The target was a DUF3211 domain-containing protein from Acidianus: MIKEELLLYIKEGRKEDFLKKISSILPPSDDVSISLGKMGLYEYVIDRNGFSLIQMAEDEYLPYLSSNEKRIEFHQIPKTLIEKIDYVKVLEQLKSILEQFGGRDKKYSSLAKEVGELIEALRN

The starting binder was a 113-residue nanobody: QVQLQESGGGLVQPGGSLRLSCAASGTIFSKTLMGWYRQAPGKERELVASITSDGSTLYAESVEGRFTISRDNVKNTLYLQMNSLKPEDTAMYYCRDYSTDSWGQGTQVTVSS

Modelled complex:
């Protein structure tokens, strides 16, 4: 069950394993992601395919080209962003996303329930 | 940093229509799931509709057939066309960017004679 695996990673401070597991749970849509935050012009995100960084253009709100996204590995994420990860906040975002996809595929409703149970366990 | 600004709310008679807009500024609009939520007084905030960047939509049962969510990825704007409005649709309406868990400040919709 994913909640027991995620709880283990949280209790042991295994942030890479935690984030990789979150990535594997996310729906496989290209536009579904969780942001880890920004550093300068770069935003660091997790999606079903792992980690990426997205570079904003300096030209003040002009649309970004898709070529501004780059796949990265965990160790390329700034450590300050990793250190600031709030496990409960990430899990709440994950739950919200899974709930939106539950009408399309029942497995996401089940995963959302497991994540909700984990969130409750962490708050107590 | 994502900034979301809703507009287009107001007072309308039952059976009327409104079009809400959410202007987004920030990094990943074209790569994020977007949604509209609403909150009536004394109630929990609830999903109204969501839309993927490629146009796939999901609607709450209470609004299906009456509301249409859409997005313009060039203008970074999310829309909600609300037709056949009912008093039950009275609420503060919020735009959400799921990737950053960002919310707008909301726009009030009031359906009353």
């Amino acid at each position: 069950m994913i909640k027991e695996e995620l709880l283990l990673y949280i209790k042991e401070g295994r942030k890479e394993d935690f984030l990789k597991k979150i990535s594997s749970i996310l729906p496989p849509s290209d536009d579904v992601s969780i942001s880890l935050g920004k550093m300068g012009l770069y935003e660091y995100v997790i999606d079903r395919n792992g980690f990426s960084l997205i570079q904003m253009a300096e030209d003040e709100y002009l649309p970004y080209l898709s070529s501004n996204e780059k796949r990265i590995e965990f160790h390329q994420i700034p450590k300050t962003l990793i250190e600031k990860i709030d496990y409960v906040k990430v899990l709440e975002q994950l739950k919200s996303i899974l709930e939106q996809f539950g009408g399309r595929d029942k497995k996401y409703s089940s995963l959302a329930k497991e994540v909700g149970e984990l969130i409750e366990a962490l708050r107590n | 940093q994502v900034q979301l600004q809703e507009s287009g709310g107001g007072l309308v008679q039952p059976g009327g229509s409104l079009r809400l807009s959410c202007a987004a500024s920030g990094t990943i609009f074209s790569k994020t799931l977007m949604g509209w939520y609403r909150q009536a007084p004394g109630k929990e905030r609830e999903l109204v509709a969501s839309i993927t960047s490629d146009g796939s939509t999901l609607y709450a049962e209470s609004v299906e057939g009456r509301f249409t969510i859409s997005r313009d990825n060039v203008k970074n704007t999310l829309y909600l066309q609300m037709n056949s409005l009912k008093p039950e649709d009275t609420a503060m309406y919020y735009c959400r960017d799921y990737s950053t868990d960002s919310w707008g400040q909301g726009t009030q919709v009031t359906v009353s004679s």

The site on the target combined a helical face from Lys89 to Arg104, strand residues including Ser35, Ile54 and Glu69, and an acidic loop around Asp31. Numbering was sequential along each chain and followed no antibody scheme. All structures and effects came from a prediction model, and none was confirmed by experiment. Each candidate was built on and compared with the working design, initially the starting nanobody.

The first candidate had tyrosine in place of Ser99 in CDR3, which hydrogen-bonded to target Ser33 and, through its backbone, to target Ser35 and Gln93. It was predicted to weaken binding. No reliable pose emerged, perhaps because the ring was too bulky for this close approach.

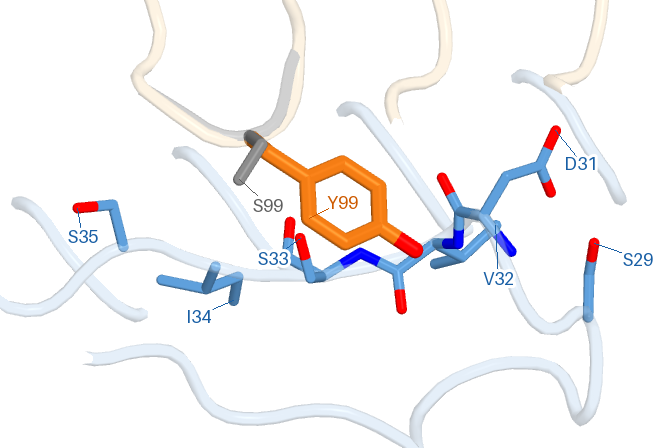
Tyrosine in place of Ser99, overlaid on the earlier pose near target Ser33 and Ser35, with the old side chain gray, the new one orange and target residues blue. Throughout, dashed lines are the polar contacts of just the one model drawn; the discussion ignores those that don't recur across predictions.

Two CDR1 substitutions came next: tyrosine in place of Thr27, which grazed target Met56, and glycine in place of Leu33, which packed against target Gln100 and shared a backbone hydrogen bond with target Asp31. Computed binding fell sharply. The model could not place the binder with confidence, and neither substitution could be singled out.

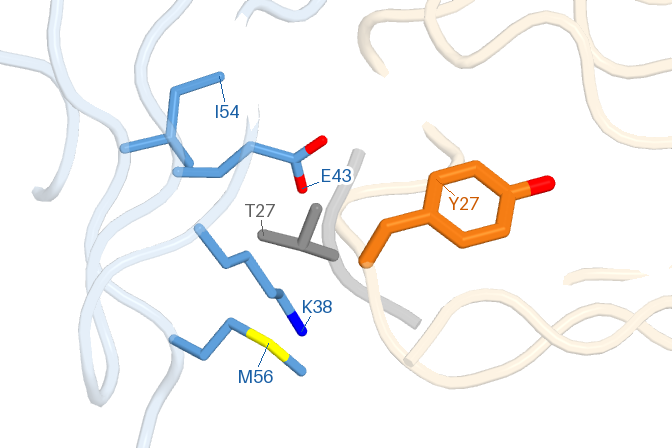
Tyrosine in place of Thr27, overlaid on the earlier pose near target Glu43 and Met56.

Another candidate combined glycine in place of Thr32, in faint contact with target Asp31, and methionine in place of CDR2 Leu58, which rested on target Gln100. It was less likely to bind, by the model. Its pose was uncertain; added flexibility at either position may have contributed.

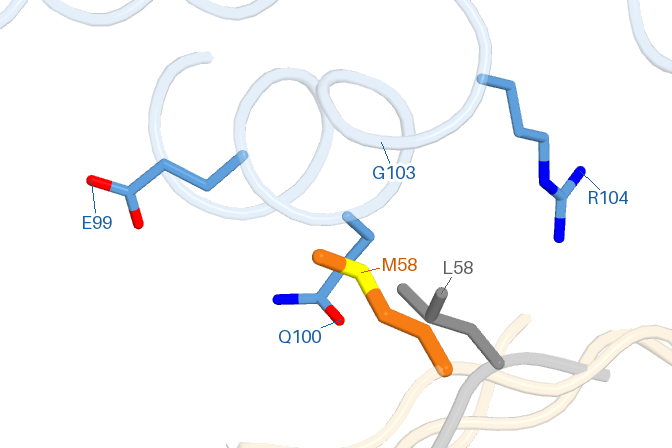
Methionine in place of Leu58, with target Gln100 and Arg104.

Serine was then tested alone in place of Thr32, at the same light contact with target Asp31. This was predicted to boost binding, and the candidate became the working design. Serine made equally little contact, so the interface did not explain the gain.

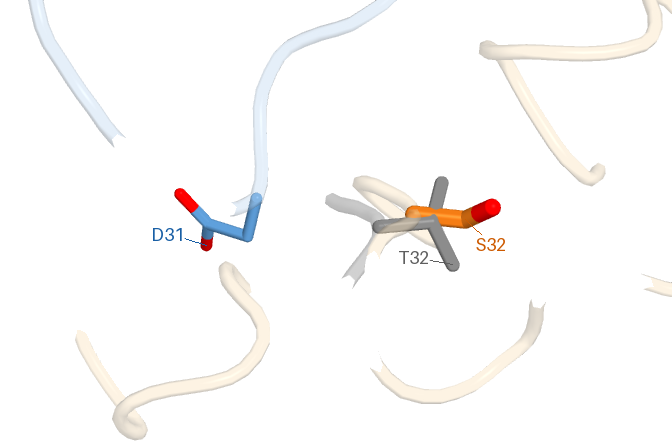
Serine in place of Thr32, with target Asp31.

In CDR2, tyrosine was put in place of Ser53, which lay against target Asp31 and hydrogen-bonded to it through backbone and side chain. Computed binding went down steeply, leaving no dependable pose. Tyrosine's hydroxyl sits much farther out than serine's and probably could not reproduce the short-range bond.

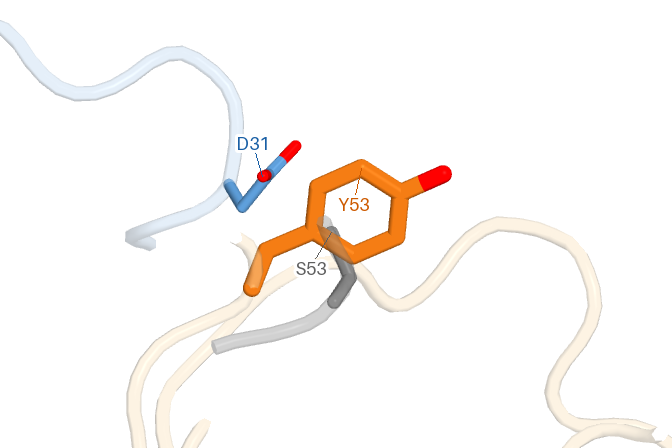
Tyrosine in place of Ser53, with target Asp31.

Phenylalanine was tried in place of Leu33, which in the working design contacted target Ile97 and Gln100 and kept its backbone bond to target Asp31. The substitution was predicted to diminish binding greatly. No trustworthy complex resulted, suggesting that this spot required a particular shape as well as hydrophobicity.

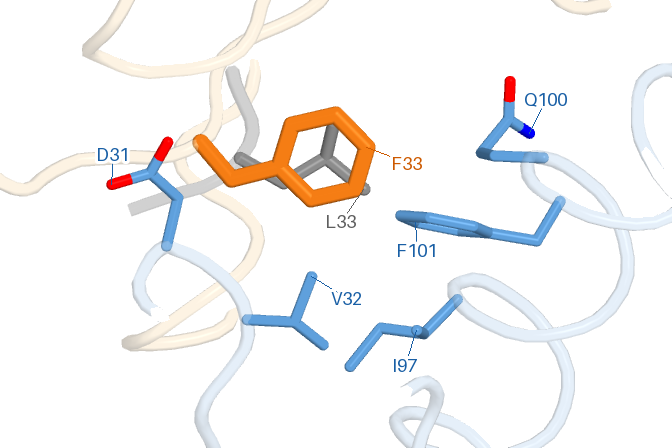
Phenylalanine in place of Leu33, with target Asp31, Ile97 and Gln100.

The next candidate carried leucine in place of Asp101, a CDR3 residue lying against target Lys89 and Gln93. By the model, it was far less likely to bind. The pose was unresolved, but a carboxylate plausibly suited these positively charged and polar neighbors better than a hydrocarbon did.

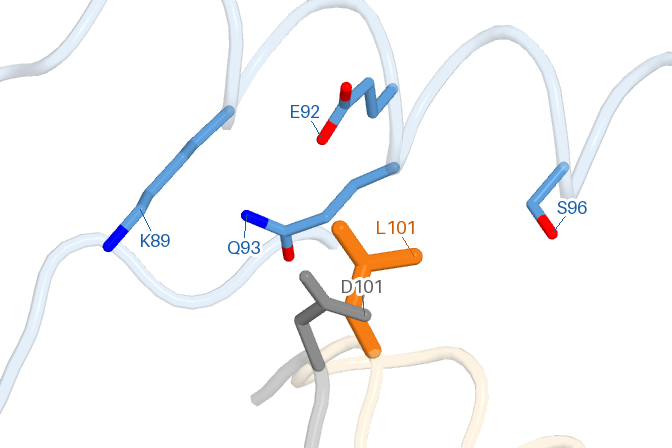
Leucine in place of Asp101, with target Lys89 and Gln93.

Tyrosine in place of Lys31 was paired with arginine in place of Leu33. The lysine had packed on target Ile54 and formed a salt bridge with target Glu69, while the leucine had lain on target Ile97 and Gln100. The pair was predicted to weaken binding severely and gave no reliable pose. Losing the salt bridge or introducing charge at a packing position could each have been responsible.

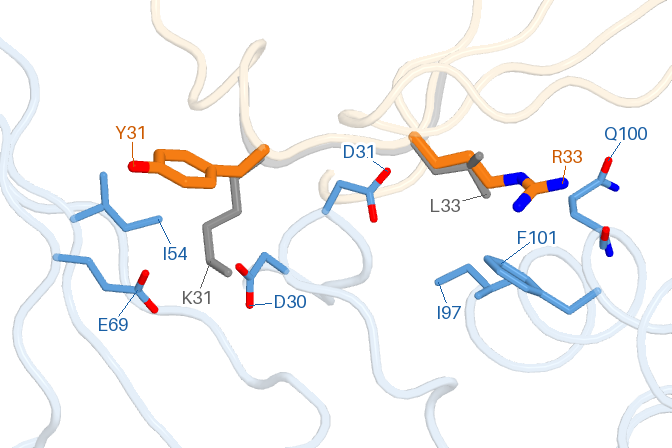
Tyrosine in place of Lys31 and arginine in place of Leu33, overlaid on the earlier pose near target Glu69, Ile97 and Gln100.

A further candidate had proline in place of Lys31, the partner of target Glu69 and Ile54, and glycine in place of Ser56, which brushed target Arg104. Computed binding dropped heavily, and placement was again uncertain. Proline removed the positive charge and restricted the backbone, although its effect could not be separated from that of glycine.

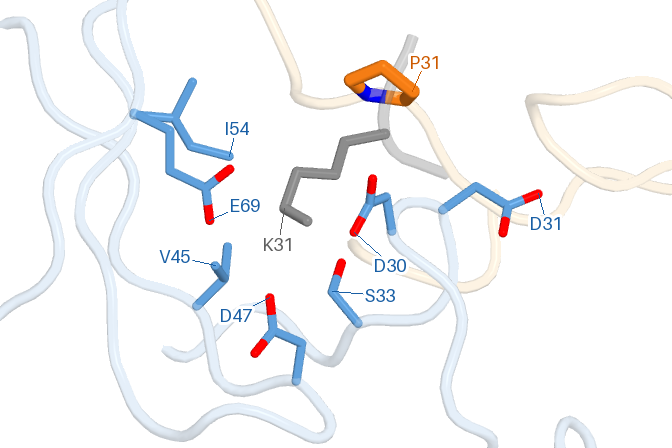
Proline in place of Lys31, overlaid on the earlier pose near target Asp47, Ile54 and Glu69.

Phenylalanine was introduced in place of Leu58, the residue resting on target Gln100. Predicted binding was essentially unchanged, and leucine was retained. The ring reached target Arg104 as well as Gln100, and binder Asp54 gained a backbone hydrogen bond to target Asp31, but binder Thr52 lost contact with that aspartate. These changes may have offset one another.

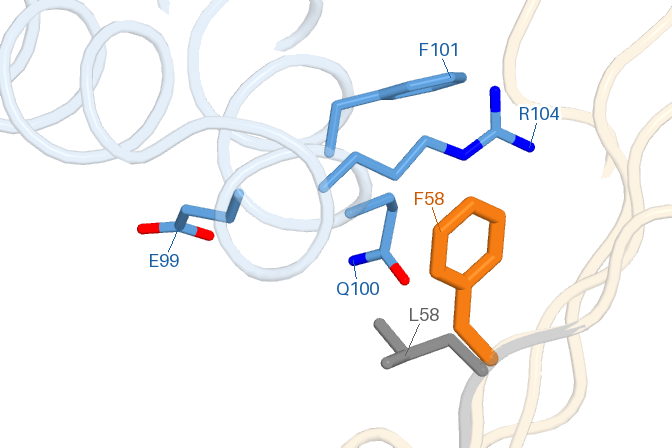
Phenylalanine in place of Leu58, with target Gln100 and Arg104.

Threonine was then placed at the position of Ile28, which packed from CDR1 against target Glu43 and Ile54. The candidate was much less likely to bind, by the model. No convincing pose was found; the smaller, more polar side chain probably covered this strand surface poorly.

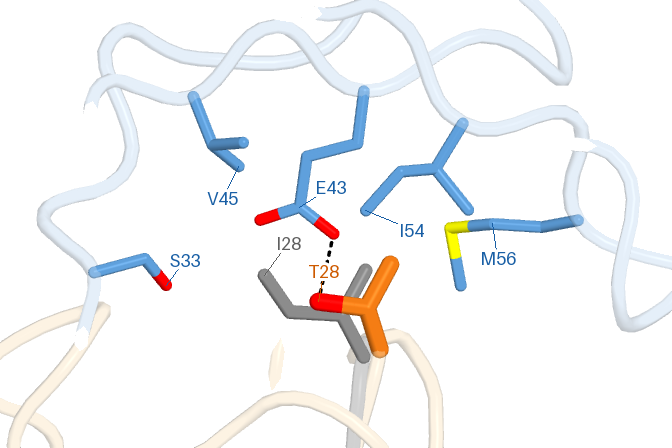
Threonine in place of Ile28, with target Glu43 and Ile54.

In CDR3, valine in place of Ser99, which bonded to target Ser33, Ser35 and Gln93, accompanied lysine in place of Asp101, which touched target Lys89 and Gln93. Together they were predicted to diminish binding strongly, with no settled pose. Either the missing hydroxyl or a positive charge beside target Lys89 could have accounted for this.

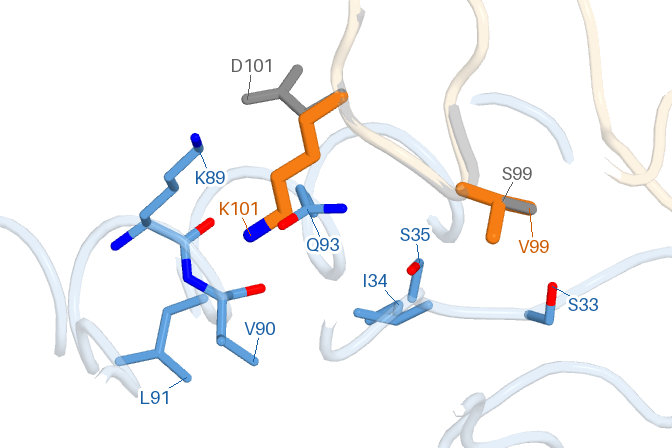
Valine in place of Ser99 and lysine in place of Asp101, overlaid on the earlier pose near target Ser33, Ser35 and Lys89.

Another candidate had threonine in place of Ser50, a CDR2 residue hydrogen-bonded to target Gln100. Computed binding went down. Threonine touched the glutamine without bonding to it, and binder Thr52 lost its packing on target Asp31. The added methyl group may have turned the hydroxyl away from its partner.

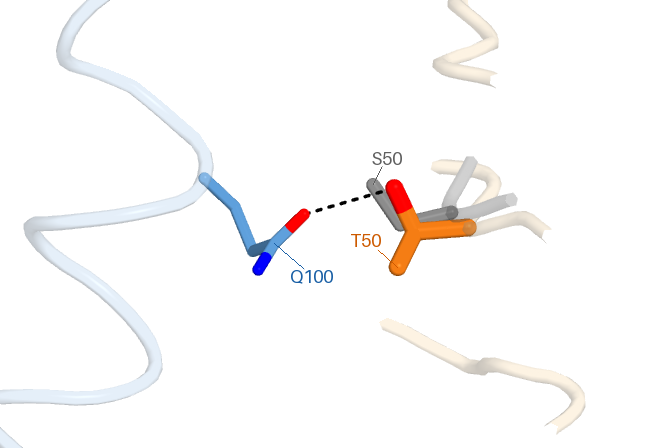
Threonine in place of Ser50, with target Gln100.

Arginine in place of Lys31 was combined with valine in place of Tyr98. The lysine had engaged target Glu69 and Ile54; the CDR3 tyrosine had packed on target Ser96, Ile97 and Gln100, with a backbone hydrogen bond to target Gln93. The pair was predicted to strengthen binding greatly and joined Ser32 in the working design.

Arginine kept the lysine's contacts and added a salt bridge to target Asp47, while valine kept the backbone bond and packed on target Gln93. Binder Thr52 shifted from target Asp31 to Gln100 and Phe101, and the backbone of binder Ser56 bonded to target Gln100. Binder Leu33 and Ser53 lost their backbone bonds to target Asp31. Arginine's broad charged group probably suited the acidic patch, and the smaller valine may have let CDR2 settle against the helix, but neither substitution was tested alone.

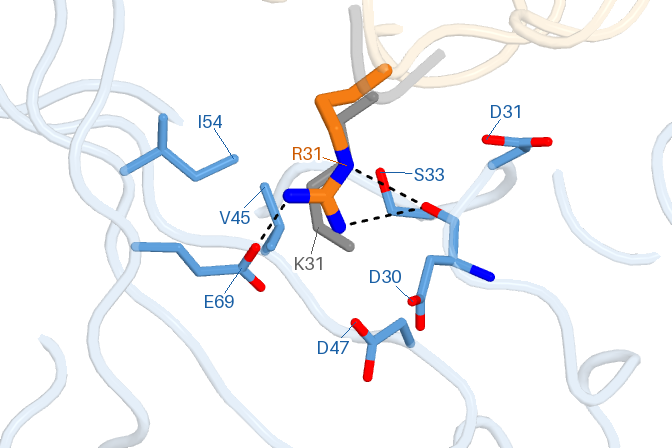
Arginine in place of Lys31, with target Asp47, Ile54 and Glu69.

On this background, tyrosine was again tested in place of Ser99, which still hydrogen-bonded to target Ser33, Ser35 and Gln93. Computed binding declined sharply. The nanobody adopted a different pose in which the tyrosine only skimmed target Leu7, consistent with a lack of room at the original site.

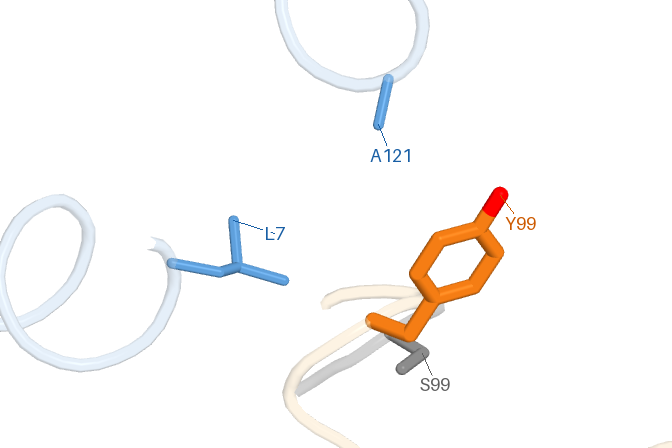
Tyrosine in place of Ser99, with target Leu7 and Ala121 and the earlier binder superposed.

Tyrosine was also examined in place of Leu58, which still lay on target Gln100. The model rated this candidate far less likely to bind. The ring retained that contact, so the loss had no evident explanation. Phenylalanine had been tolerated here, but in an earlier working design, so the hydroxyl could not be identified as the cause.

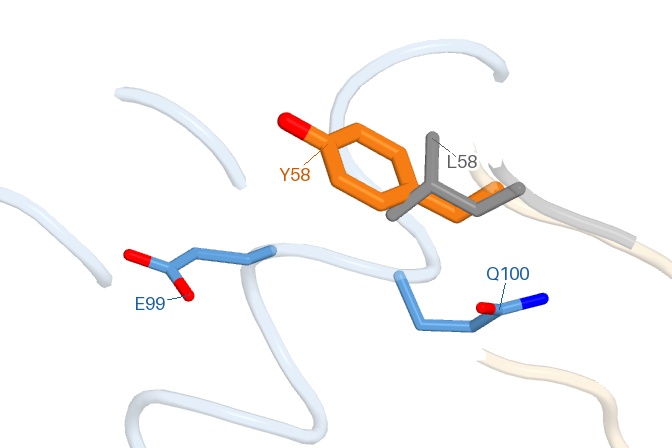
Tyrosine in place of Leu58, with target Glu99 and Gln100.

Valine was put in place of Leu33, which continued to pack on target Ile97 and Gln100. This was predicted to weaken binding substantially. The binder moved to another pose, with valine against target Glu4. Since the larger phenylalanine had also fared poorly, leucine's length and branching appeared to matter.

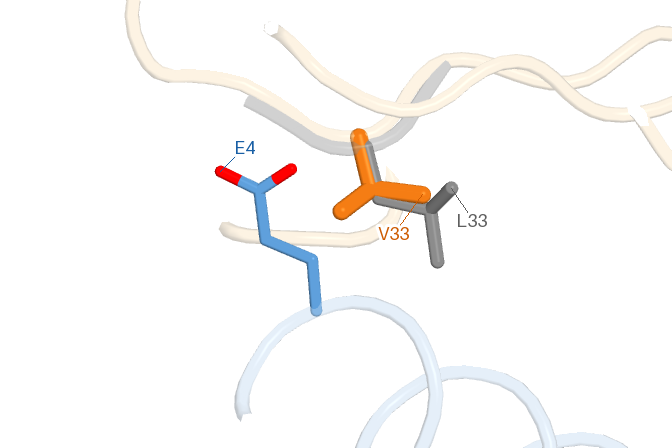
Valine in place of Leu33, with target Glu4 and the earlier binder superposed.

A separate candidate had proline in place of Leu33, at the same contact with target Ile97 and Gln100. Computed binding went far down, and no credible pose remained. Proline probably lacked leucine's reach and may also have distorted the backbone.

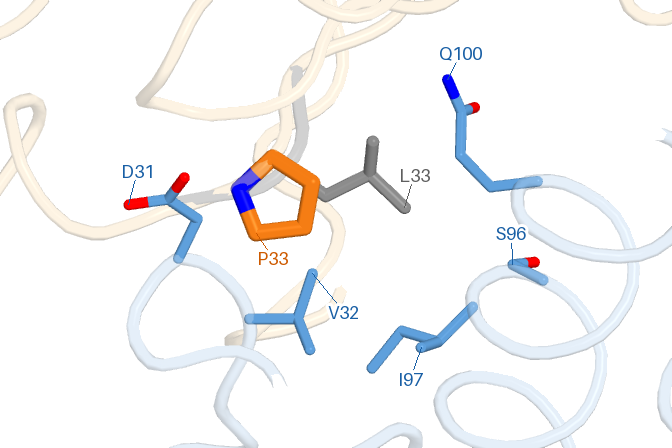
Proline in place of Leu33, overlaid on the earlier pose near target Ile97 and Gln100.

Leucine was tested in place of Ser99, the hydrogen-bonding partner of target Ser33, Ser35 and Gln93. It was predicted to diminish binding markedly. The pose changed, leaving leucine in marginal contact with target Leu7. As with tyrosine, a larger side chain probably prevented the close backbone pairing with target Ser35.

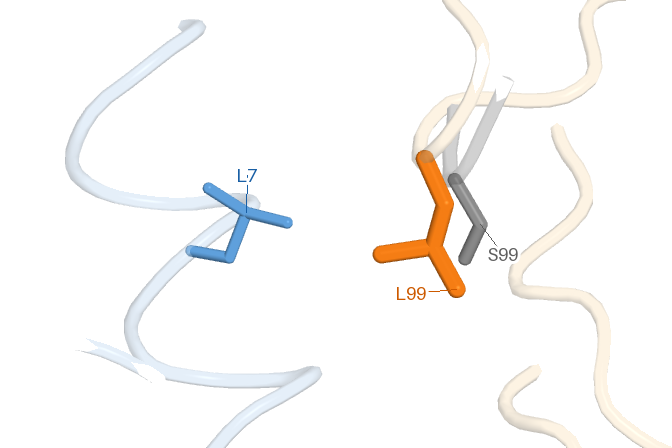
Leucine in place of Ser99, with target Leu7 and the earlier binder superposed.

The best design overall carried arginine in place of Lys31, serine in place of Thr32 and valine in place of Tyr98. It had a confidently modelled interface and was predicted to bind far more strongly than the starting nanobody.

Its sequence was: QVQLQESGGGLVQPGGSLRLSCAASGTIFSRSLMGWYRQAPGKERELVASITSDGSTLYAESVEGRFTISRDNVKNTLYLQMNSLKPEDTAMYYCRDVSTDSWGQGTQVTVSS

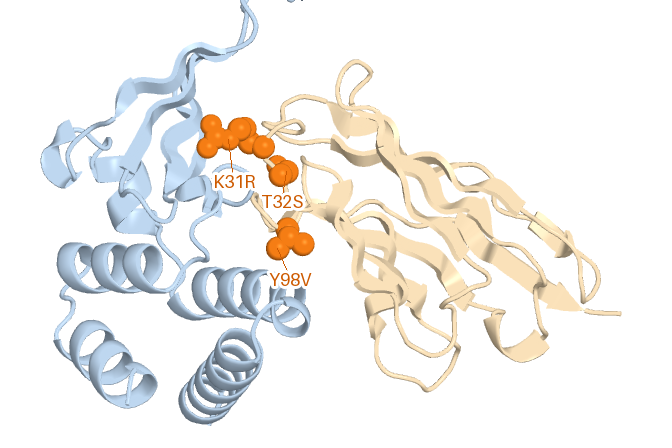
The whole final complex, with the target pale blue, the binder pale orange and side chains that differ from the start as orange spheres.

For this target, the predictions favored a positive charge at binder position 31, where arginine bridged target Asp47 and Glu69, together with a compact valine at position 98 beside target Gln93. They favored hydrophobic packing by binder Ile28 on the strand surface and by binder Leu33 on target Ile97 and Gln100, with leucine also the safest choice at position 58. Small hydroxyl side chains were preferred at the close polar contacts: binder Ser50 at target Gln100, Ser53 at target Asp31, and Ser99 at target Ser33 and Ser35. Serine was also preferred to threonine at binder position 32, and aspartate suited position 101 beside target Lys89. The predictions argued against enlarging binder Ser50, Ser53 or Ser99, replacing Leu33, making Ile28 polar, placing tyrosine at position 58, or removing the charges at positions 31 and 101.